Scientist: The target is 2-aminomuconate deaminase, with this sequence: MSKNGEAFILDDRARALANYPHMRKAGDFLFVSGISSRRPDNTYEGVHVDENGKVTLNIEQQTRAVIENIRTILKSAGADLENIIDLTVFLVDMKDYNGFNLAYNDYFKIETGPTRTTVAVHQLPNPNLLIEIKATALCNK

The starting minibinder is: MSKEKEKFILKLRMELRAEFSKLSDKLYAKLSKAGFSEEEQDEINNFADRAFRKFMKKLFDFLESQ

The two are predicted to dock like this:
């Protein structure tokens, strides 16, 4: 067993771009890596390219994809979205705050939802990404 | 529910989500060609996405209750 807990690496999810797992369990806590809308084939949900090469980015679709990707990772350890205790949200532009909240509110209730911090960042690892989320959760037991 | 069925349901959820993403791509392309603005394209696609999410919730609630 490594000194820093147990790593979770999922074969059916977007592979890490460097040497890090999708999630690490340590004690009662699950630490999910920063998650985007990236698919296993390295395309992105919420990114649409028309026949002329014009790119349209949809914040609500990207937000839902991020949250569903986090759910899938948590389920690999028998947890779900209800186990999340804290989220850090990285937006490329605060103009997307309201669209992000619309999608987010479909997944979390004020009574049971996680604590949350939302900040703007200069860029994410791909220019077509509008959002990335870092989640910490509790294990089921 | 068996672990085999749980794995199948999770995989099915991901597959249906991927198929809807392809549909969304087609809808954006058709709306763009017809002259809808980016705001209109997003609005229509967000409406479709909310309807799809409700469909998915109902389907998977039913599957998981069996």
């Amino acid at each position: 067993m490594s000194k820093n807990g147990e790593a979770f690496i999922l074969d059916d999810r977007a592979r890490a771009l460097a040497n890090y797992p999708h999630m690490r369990k340590a004690g009662d806590f699950l630490f999910v890596s920063g998650i985007s809308s990236r698919r296993p084939d390295n395309t992105y949900e919420g990114v649409h390219v028309d026949e002329n090469g014009k790119v349209t980015l949809n914040i609500e679709q990207q937000t839902r994809a991020v949250i569903e990707n986090i759910r899938t990772i948590l389920k690999s350890a028998g947890a779900d979205l209800e186990n999340i205790i804290d989220l850090t949200v990285f937006l490329v532009d605060m103009k997307d705050y309201n669209g992000f909240n619309l999608a987010y509110n479909d997944y979390f209730k004020i009574e049971t939802g996680p604590t949350r911090t939302t900040v703007a960042v200069h860029q994410l690892p791909n220019p077509n990404l509008l959002i990335e989320i870092k989640a910490t959760a509790l294990c089921n037991k | 529910m068996s672990k085999e069925k749980e794995k199948f349901i999770l995989k099915l959820r991901m597959e249906l989500r991927a198929e809807f993403s392809k549909l969304s791509d087609k809808l954006y392309a058709k709306l763009s060609k017809a002259g809808f603005s980016e705001e209109e394209q997003d609005e229509i696609n967000n409406f479709a996405d909310r309807a799809f999410r409700k469909f998915m919730k109902k389907l998977f609630d039913f599957l998981e209750s069996q």

All structures and binding effects discussed here are computed, not measured.

What does the binder mutation p.Leu10Thr do?

Colleague: Leu10, in the binder's first helix, rests against target Lys75. With threonine, the prediction is about level. Thr10 only grazes Lys75, which suggests that leucine's contact adds little. The starting design stays.

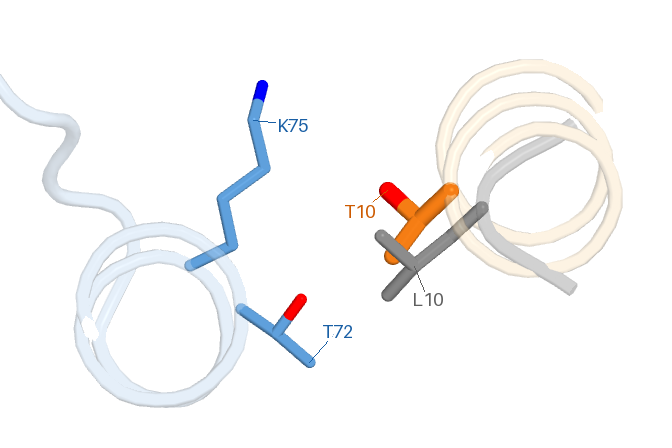
Binder p.Leu10Thr beside target Thr72 and Lys75, with the old side chain gray, the new one orange and target residues blue. Here and below, any dashes link polar atoms that lie close in one sampled model; some don't hold up in repeat predictions, and the text doesn't count them.

Scientist: What about p.Asp42Asn, in the second helix?

Colleague: Asp42 skims target Thr56, Leu57 and Asn58. The mutant comes out far ahead in the prediction and becomes the best design so far. Asn42 hydrogen-bonds to the Leu57 backbone and to Asn58, against which it also packs. Its amide can donate hydrogen bonds, unlike aspartate's carboxylate, which probably suits this end of a target strand.

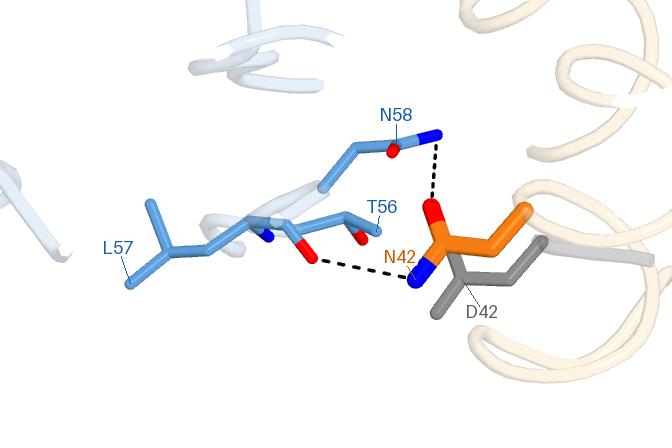
Binder p.Asp42Asn with target Thr56, Leu57 and Asn58.

Scientist: And p.Asn42Arg at the same position?

Colleague: It replaces the amide bonded to target Leu57 and Asn58, and gives a poorer predicted binder. Arginine keeps the backbone bond and the packing but loses the hydrogen bond to Asn58. The shorter amide seems to fit better, and it stays.

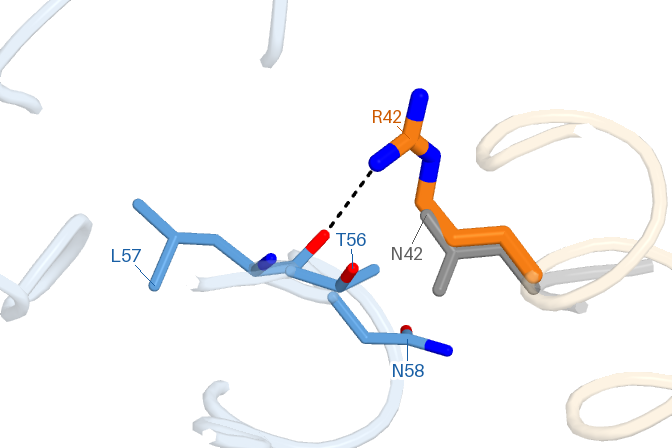
Binder p.Asn42Arg with target Thr56, Leu57 and Asn58.

Scientist: How do p.Leu10Ile and p.Lys33His fare together?

Colleague: Both are in the first helix, where Leu10 leans on target Lys75 and Lys33 hardly reaches target Glu51. Predicted binding is essentially unchanged, so neither is kept. Ile10 preserves the packing, and His33 hydrogen-bonds to Glu51 without any evident benefit.

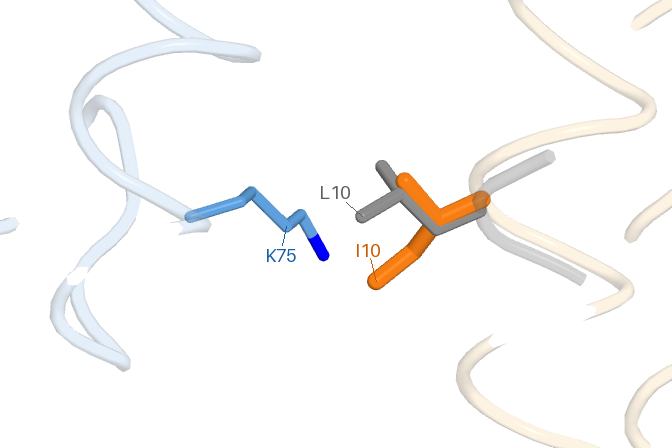
Binder p.Leu10Ile with target Lys75.

Scientist: Suppose the step combines p.Leu10Tyr and p.Ala29Lys.

Colleague: Leu10 again starts against target Lys75, while Ala29, further along that helix, has no lasting target contact. The pair comes out ahead in the prediction, and both join the best design so far. Tyr10 lies against Lys75, and Lys29 brushes target Val49 and Asp50. The ring may offer a broader packing surface, or the positive charge may suit Asp50; this step cannot separate them.

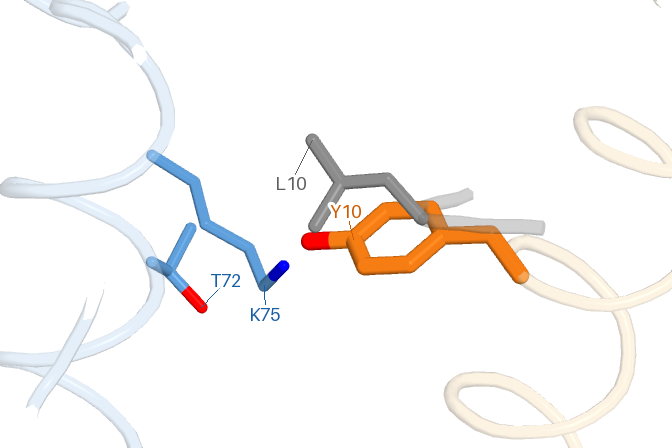
Binder p.Leu10Tyr with target Thr72 and Lys75.

Scientist: What happens with p.Ser32Lys plus p.Asn42Arg?

Colleague: Ser32, in the first helix, touches and hydrogen-bonds to target Asp50, and Asn42 bonds to target Leu57 and Asn58. This is a far poorer predicted binder. Lys32 forms a salt bridge with Asp50 but sits near the positive target Lys54, while Arg42 retains neither hydrogen bond. Arginine is already unfavorable alone, and charge repulsion at position 32 may add to the cost.

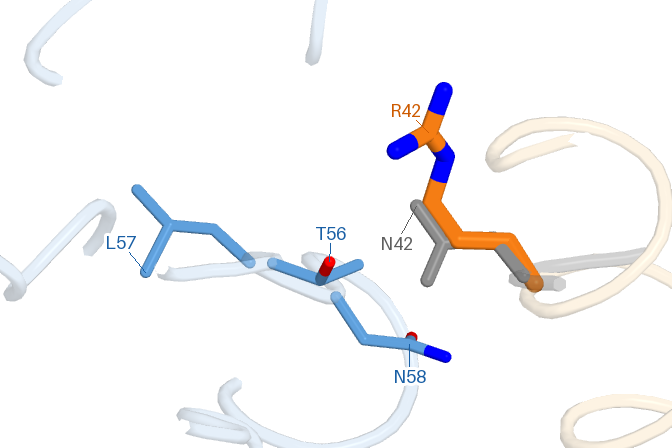
Binder p.Asn42Arg with target Thr56, Leu57 and Asn58.

Scientist: And p.Arg17Asp with p.Arg53Gln?

Colleague: Arg17, in the first helix, lies against target Glu68. Arg53, in the second, forms a salt bridge with target Asp106 and presses against the like-charged target Arg64. The prediction puts the pair behind. Asp17 has no stable contact, and Gln53 keeps the Arg64 packing without the bridge. Either loss could matter, and aspartate is probably a poor match for acidic Glu68.

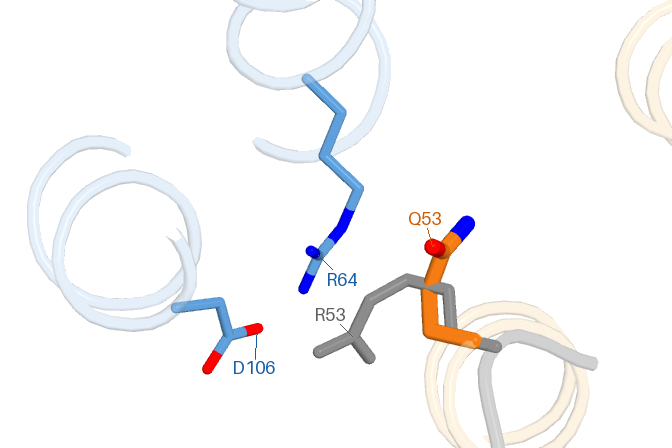
Binder p.Arg53Gln with target Arg64 and Asp106.

Scientist: What does p.Asp49Leu change?

Colleague: Asp49, in the second helix, makes only glancing contact with target Gln61. Leucine comes out behind in the prediction. It packs against target Gln61 and Arg64, but binder Ser24 loses its hydrogen bond to Gln61, and binder Arg53 its packing on target Asp106. A hydrophobic group may disturb this polar neighborhood.

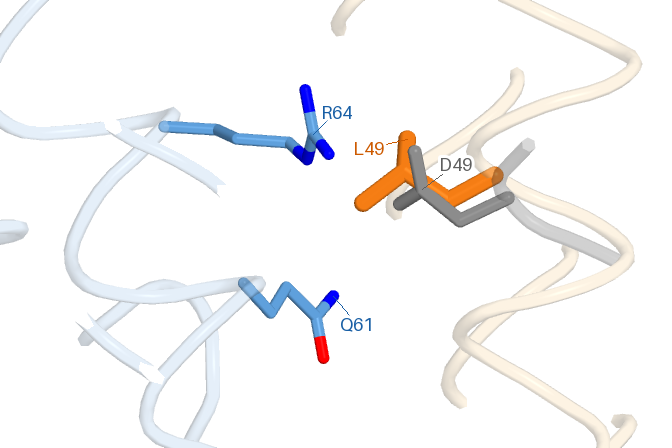
Binder p.Asp49Leu with target Gln61 and Arg64.

Scientist: How about p.Arg53Tyr?

Colleague: Arg53 still pairs with target Asp106 while lying against target Arg64. Tyrosine makes a better predicted binder and is carried forward. It packs against target Arg64 and Glu68; elsewhere, binder Tyr10 gains contact with target Thr72, and binder Arg13 with target Arg71, despite their like charges. A neutral ring plausibly relieves repulsion from Arg64 while supplying a broad surface, outweighing the lost bridge.

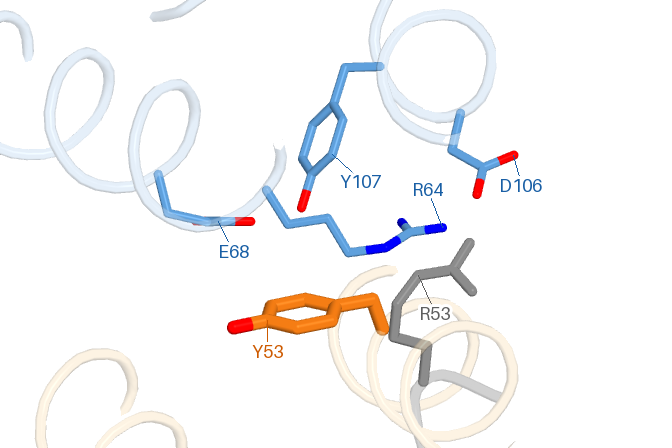
Binder p.Arg53Tyr with target Arg64, Glu68, Asp106 and Tyr107.

Scientist: Where does p.Asn42Ser land?

Colleague: Asn42 holds the target's Leu57 backbone and Asn58, and replacing it leaves the design behind in the prediction. Ser42 merely grazes target Thr56 and Asn58, and binder Ser32 loses its bond to target Asp50. Serine is polar but probably too short to make asparagine's bonds.

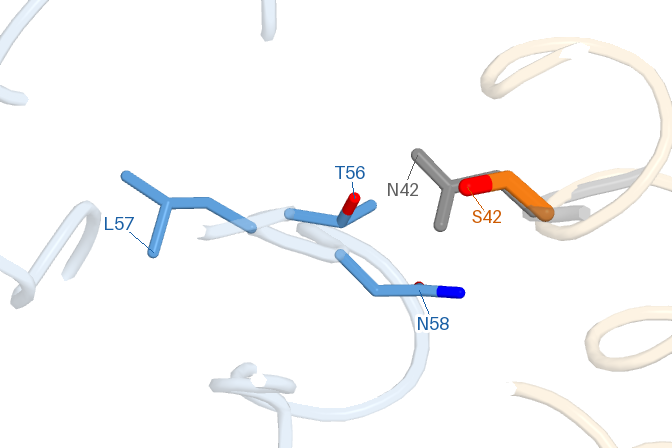
Binder p.Asn42Ser with target Thr56, Leu57 and Asn58.

Scientist: What about p.Tyr28Leu, in the first helix?

Colleague: Tyr28 nestles against target His48 and Thr56 and hydrogen-bonds to target Asn58. The mutant falls far behind in the prediction. Leu28 keeps only the His48 contact, and binder Asn42 loses its bond to target Leu57 and its packing on Asn58. New contacts elsewhere do not compensate, so tyrosine may both grip this patch and help position Asn42.

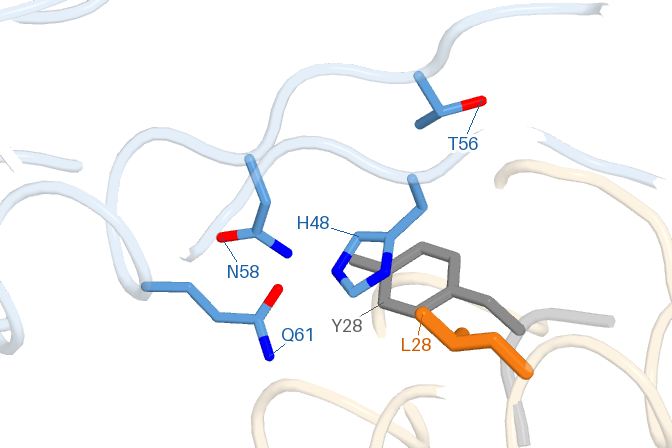
Binder p.Tyr28Leu with target His48, Thr56, Asn58 and Gln61.

Scientist: And p.Asp49Glu?

Colleague: In the best design so far, Asp49 touches and hydrogen-bonds to target Gln61. The two versions roughly tie in the prediction, so aspartate stays. Glu49 lacks that bond but packs against target Gln61 and Arg64. Leucine touches the same residues and fares worse, suggesting that charge or polarity matters here.

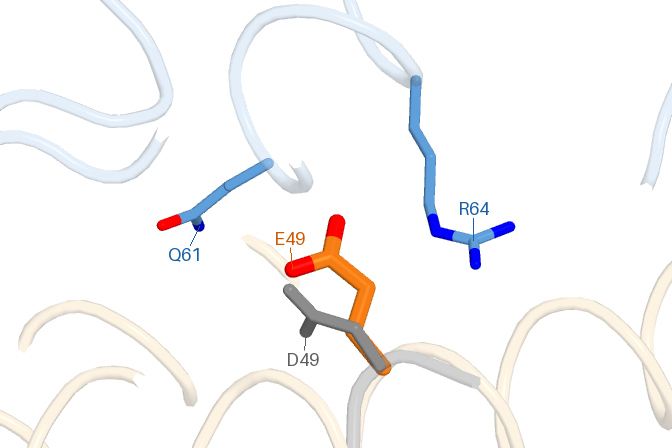
Binder p.Asp49Glu with target Gln61 and Arg64.

Scientist: What comes of p.Tyr28Phe together with p.Asn46Leu?

Colleague: Tyr28 contacts target His48, Thr56 and Asn58, while Asn46, in the second helix, hydrogen-bonds to target Asn58 and Glu60. The result is a much poorer predicted binder. Phe28 still rests on His48 and Thr56, and Leu46 sits against Asn58 and Glu60, but neither side chain can hydrogen-bond. Binder Ser24, Ser32 and Asn42 lose bonds too. Packing alone seems insufficient, though the blame cannot be assigned to either mutation.

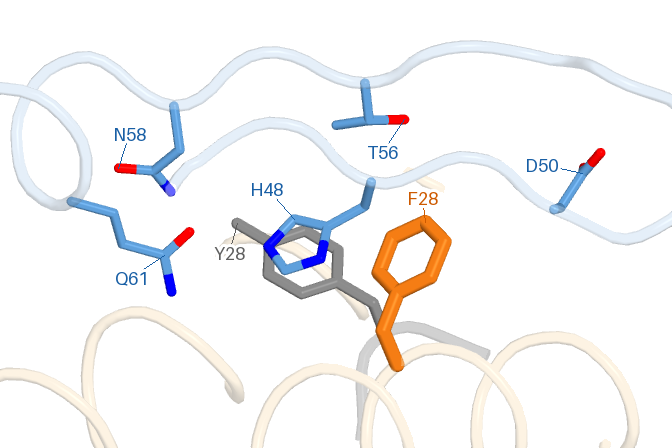
Binder p.Tyr28Phe with target His48, Asp50, Thr56, Asn58 and Gln61.

Scientist: And p.Tyr28Thr with p.Glu38Leu?

Colleague: Tyr28 spans target His48, Thr56 and Asn58, and Glu38, in the second helix, also leans on Thr56. This pair comes out far behind in the prediction. Thr28 touches and hydrogen-bonds to His48 alone, and Leu38 scarcely meets Thr56. The lost hold on Thr56 and Asn58 is a likely cause, and both mutations may contribute.

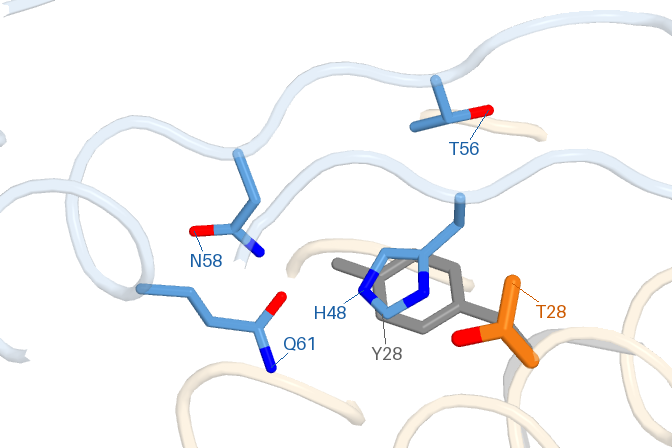
Binder p.Tyr28Thr with target His48, Thr56, Asn58 and Gln61.

Scientist: How does a step with p.Tyr10Lys and p.Arg50Tyr go?

Colleague: Tyr10 now hydrogen-bonds to target Asp12 and lies against target Thr72 and Lys75. Arg50, in the second helix, forms a salt bridge with target Glu60, near target Arg64. Predicted binding is far poorer. Lys10 only brushes Asp12, and Tyr50 contacts target Asp106 instead of Glu60. Binder Tyr53 also shifts from target Glu68 toward Asp106 and Tyr107. The lost ring contacts, the lost bridge or that shift could each be responsible.

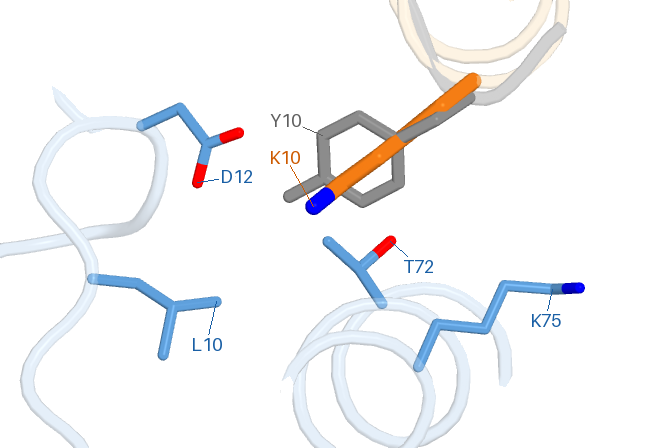
Binder p.Tyr10Lys with target Leu10, Asp12, Thr72 and Lys75.

Scientist: What about p.Asp25Val alongside p.Tyr53Arg?

Colleague: Asp25, in the first helix, hydrogen-bonds to target His48, and Tyr53 rests on target Arg64 and Glu68. The prediction places this design far behind. Val25 hardly contacts His48. Arg53 regains the bridge to target Asp106 and bonds to target Tyr107, but again brings positive charge beside Arg64. Undoing the favorable tyrosine substitution probably costs something, and the missing His48 bond may add to it.

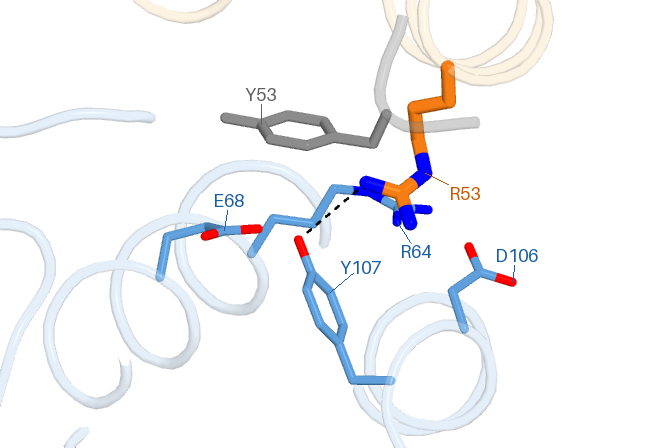
Binder p.Tyr53Arg with target Arg64, Glu68, Asp106 and Tyr107.

Scientist: And p.Asp25Glu?

Colleague: This lengthens the side chain bonded to target His48, and the prediction is about even, so Asp25 stays. Glu25 preserves the bond, although binder Tyr28 loses its packing on target Thr56. A carboxylate of either length appears to serve.

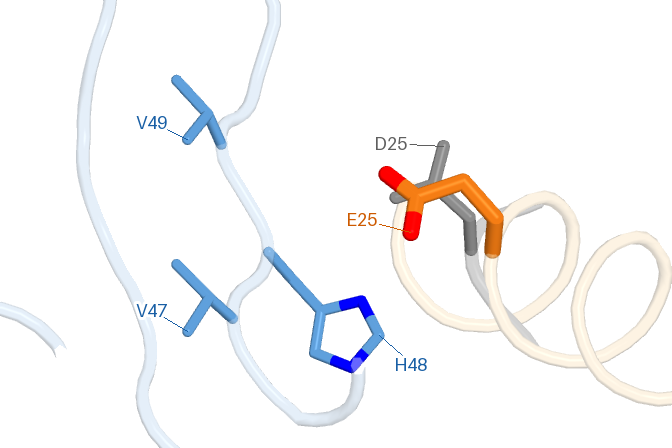
Binder p.Asp25Glu with target Val47, His48 and Val49.

Scientist: Which design is best overall?

Colleague: The one carrying p.Leu10Tyr, p.Ala29Lys, p.Asp42Asn and p.Arg53Tyr. It is a far better predicted binder than the start, with a confidently modelled interface. Its sequence is: MSKEKEKFIYKLRMELRAEFSKLSDKLYKKLSKAGFSEEEQNEINNFADRAFYKFMKKLFDFLESQ

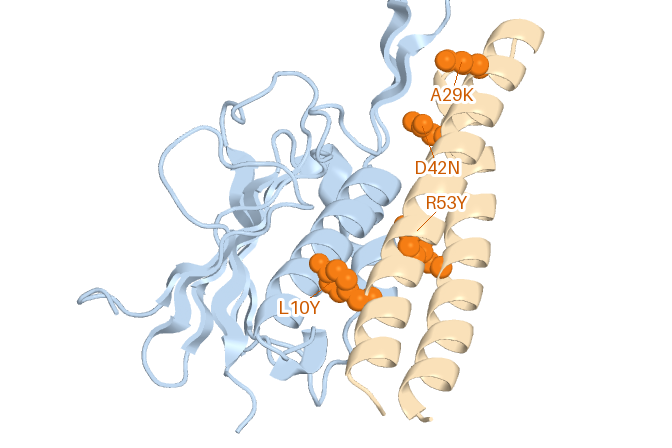
The final complex, with the target pale blue, the binder pale orange and side chains that differ from the start as orange spheres.

Scientist: So what does this target want from a binder?

Colleague: The predictions favor a hydrogen-bond network around target Asn58, supplied by binder Tyr28, Asn42 and Asn46. The clearest evidence supports an amide at 42 that also reaches the target's Leu57 backbone, and a tyrosine at 28 that covers target His48 and Thr56. At binder position 53, they prefer a neutral aromatic ring to arginine beside target Arg64. Binder positions 25 and 49 accept either acidic side chain.

Support for binder Asn46, for Tyr10 against target Thr72 and Lys75, for Lys29, and for Arg17 and Arg50 facing target glutamates is less direct, because it comes from combined mutations.

The predictions discourage shrinking binder Tyr28, putting aspartate, serine or arginine at 42, and replacing polar interface residues with leucine or valine. An added contact alone does not ensure better predicted binding, especially when existing hydrogen bonds are lost along the way.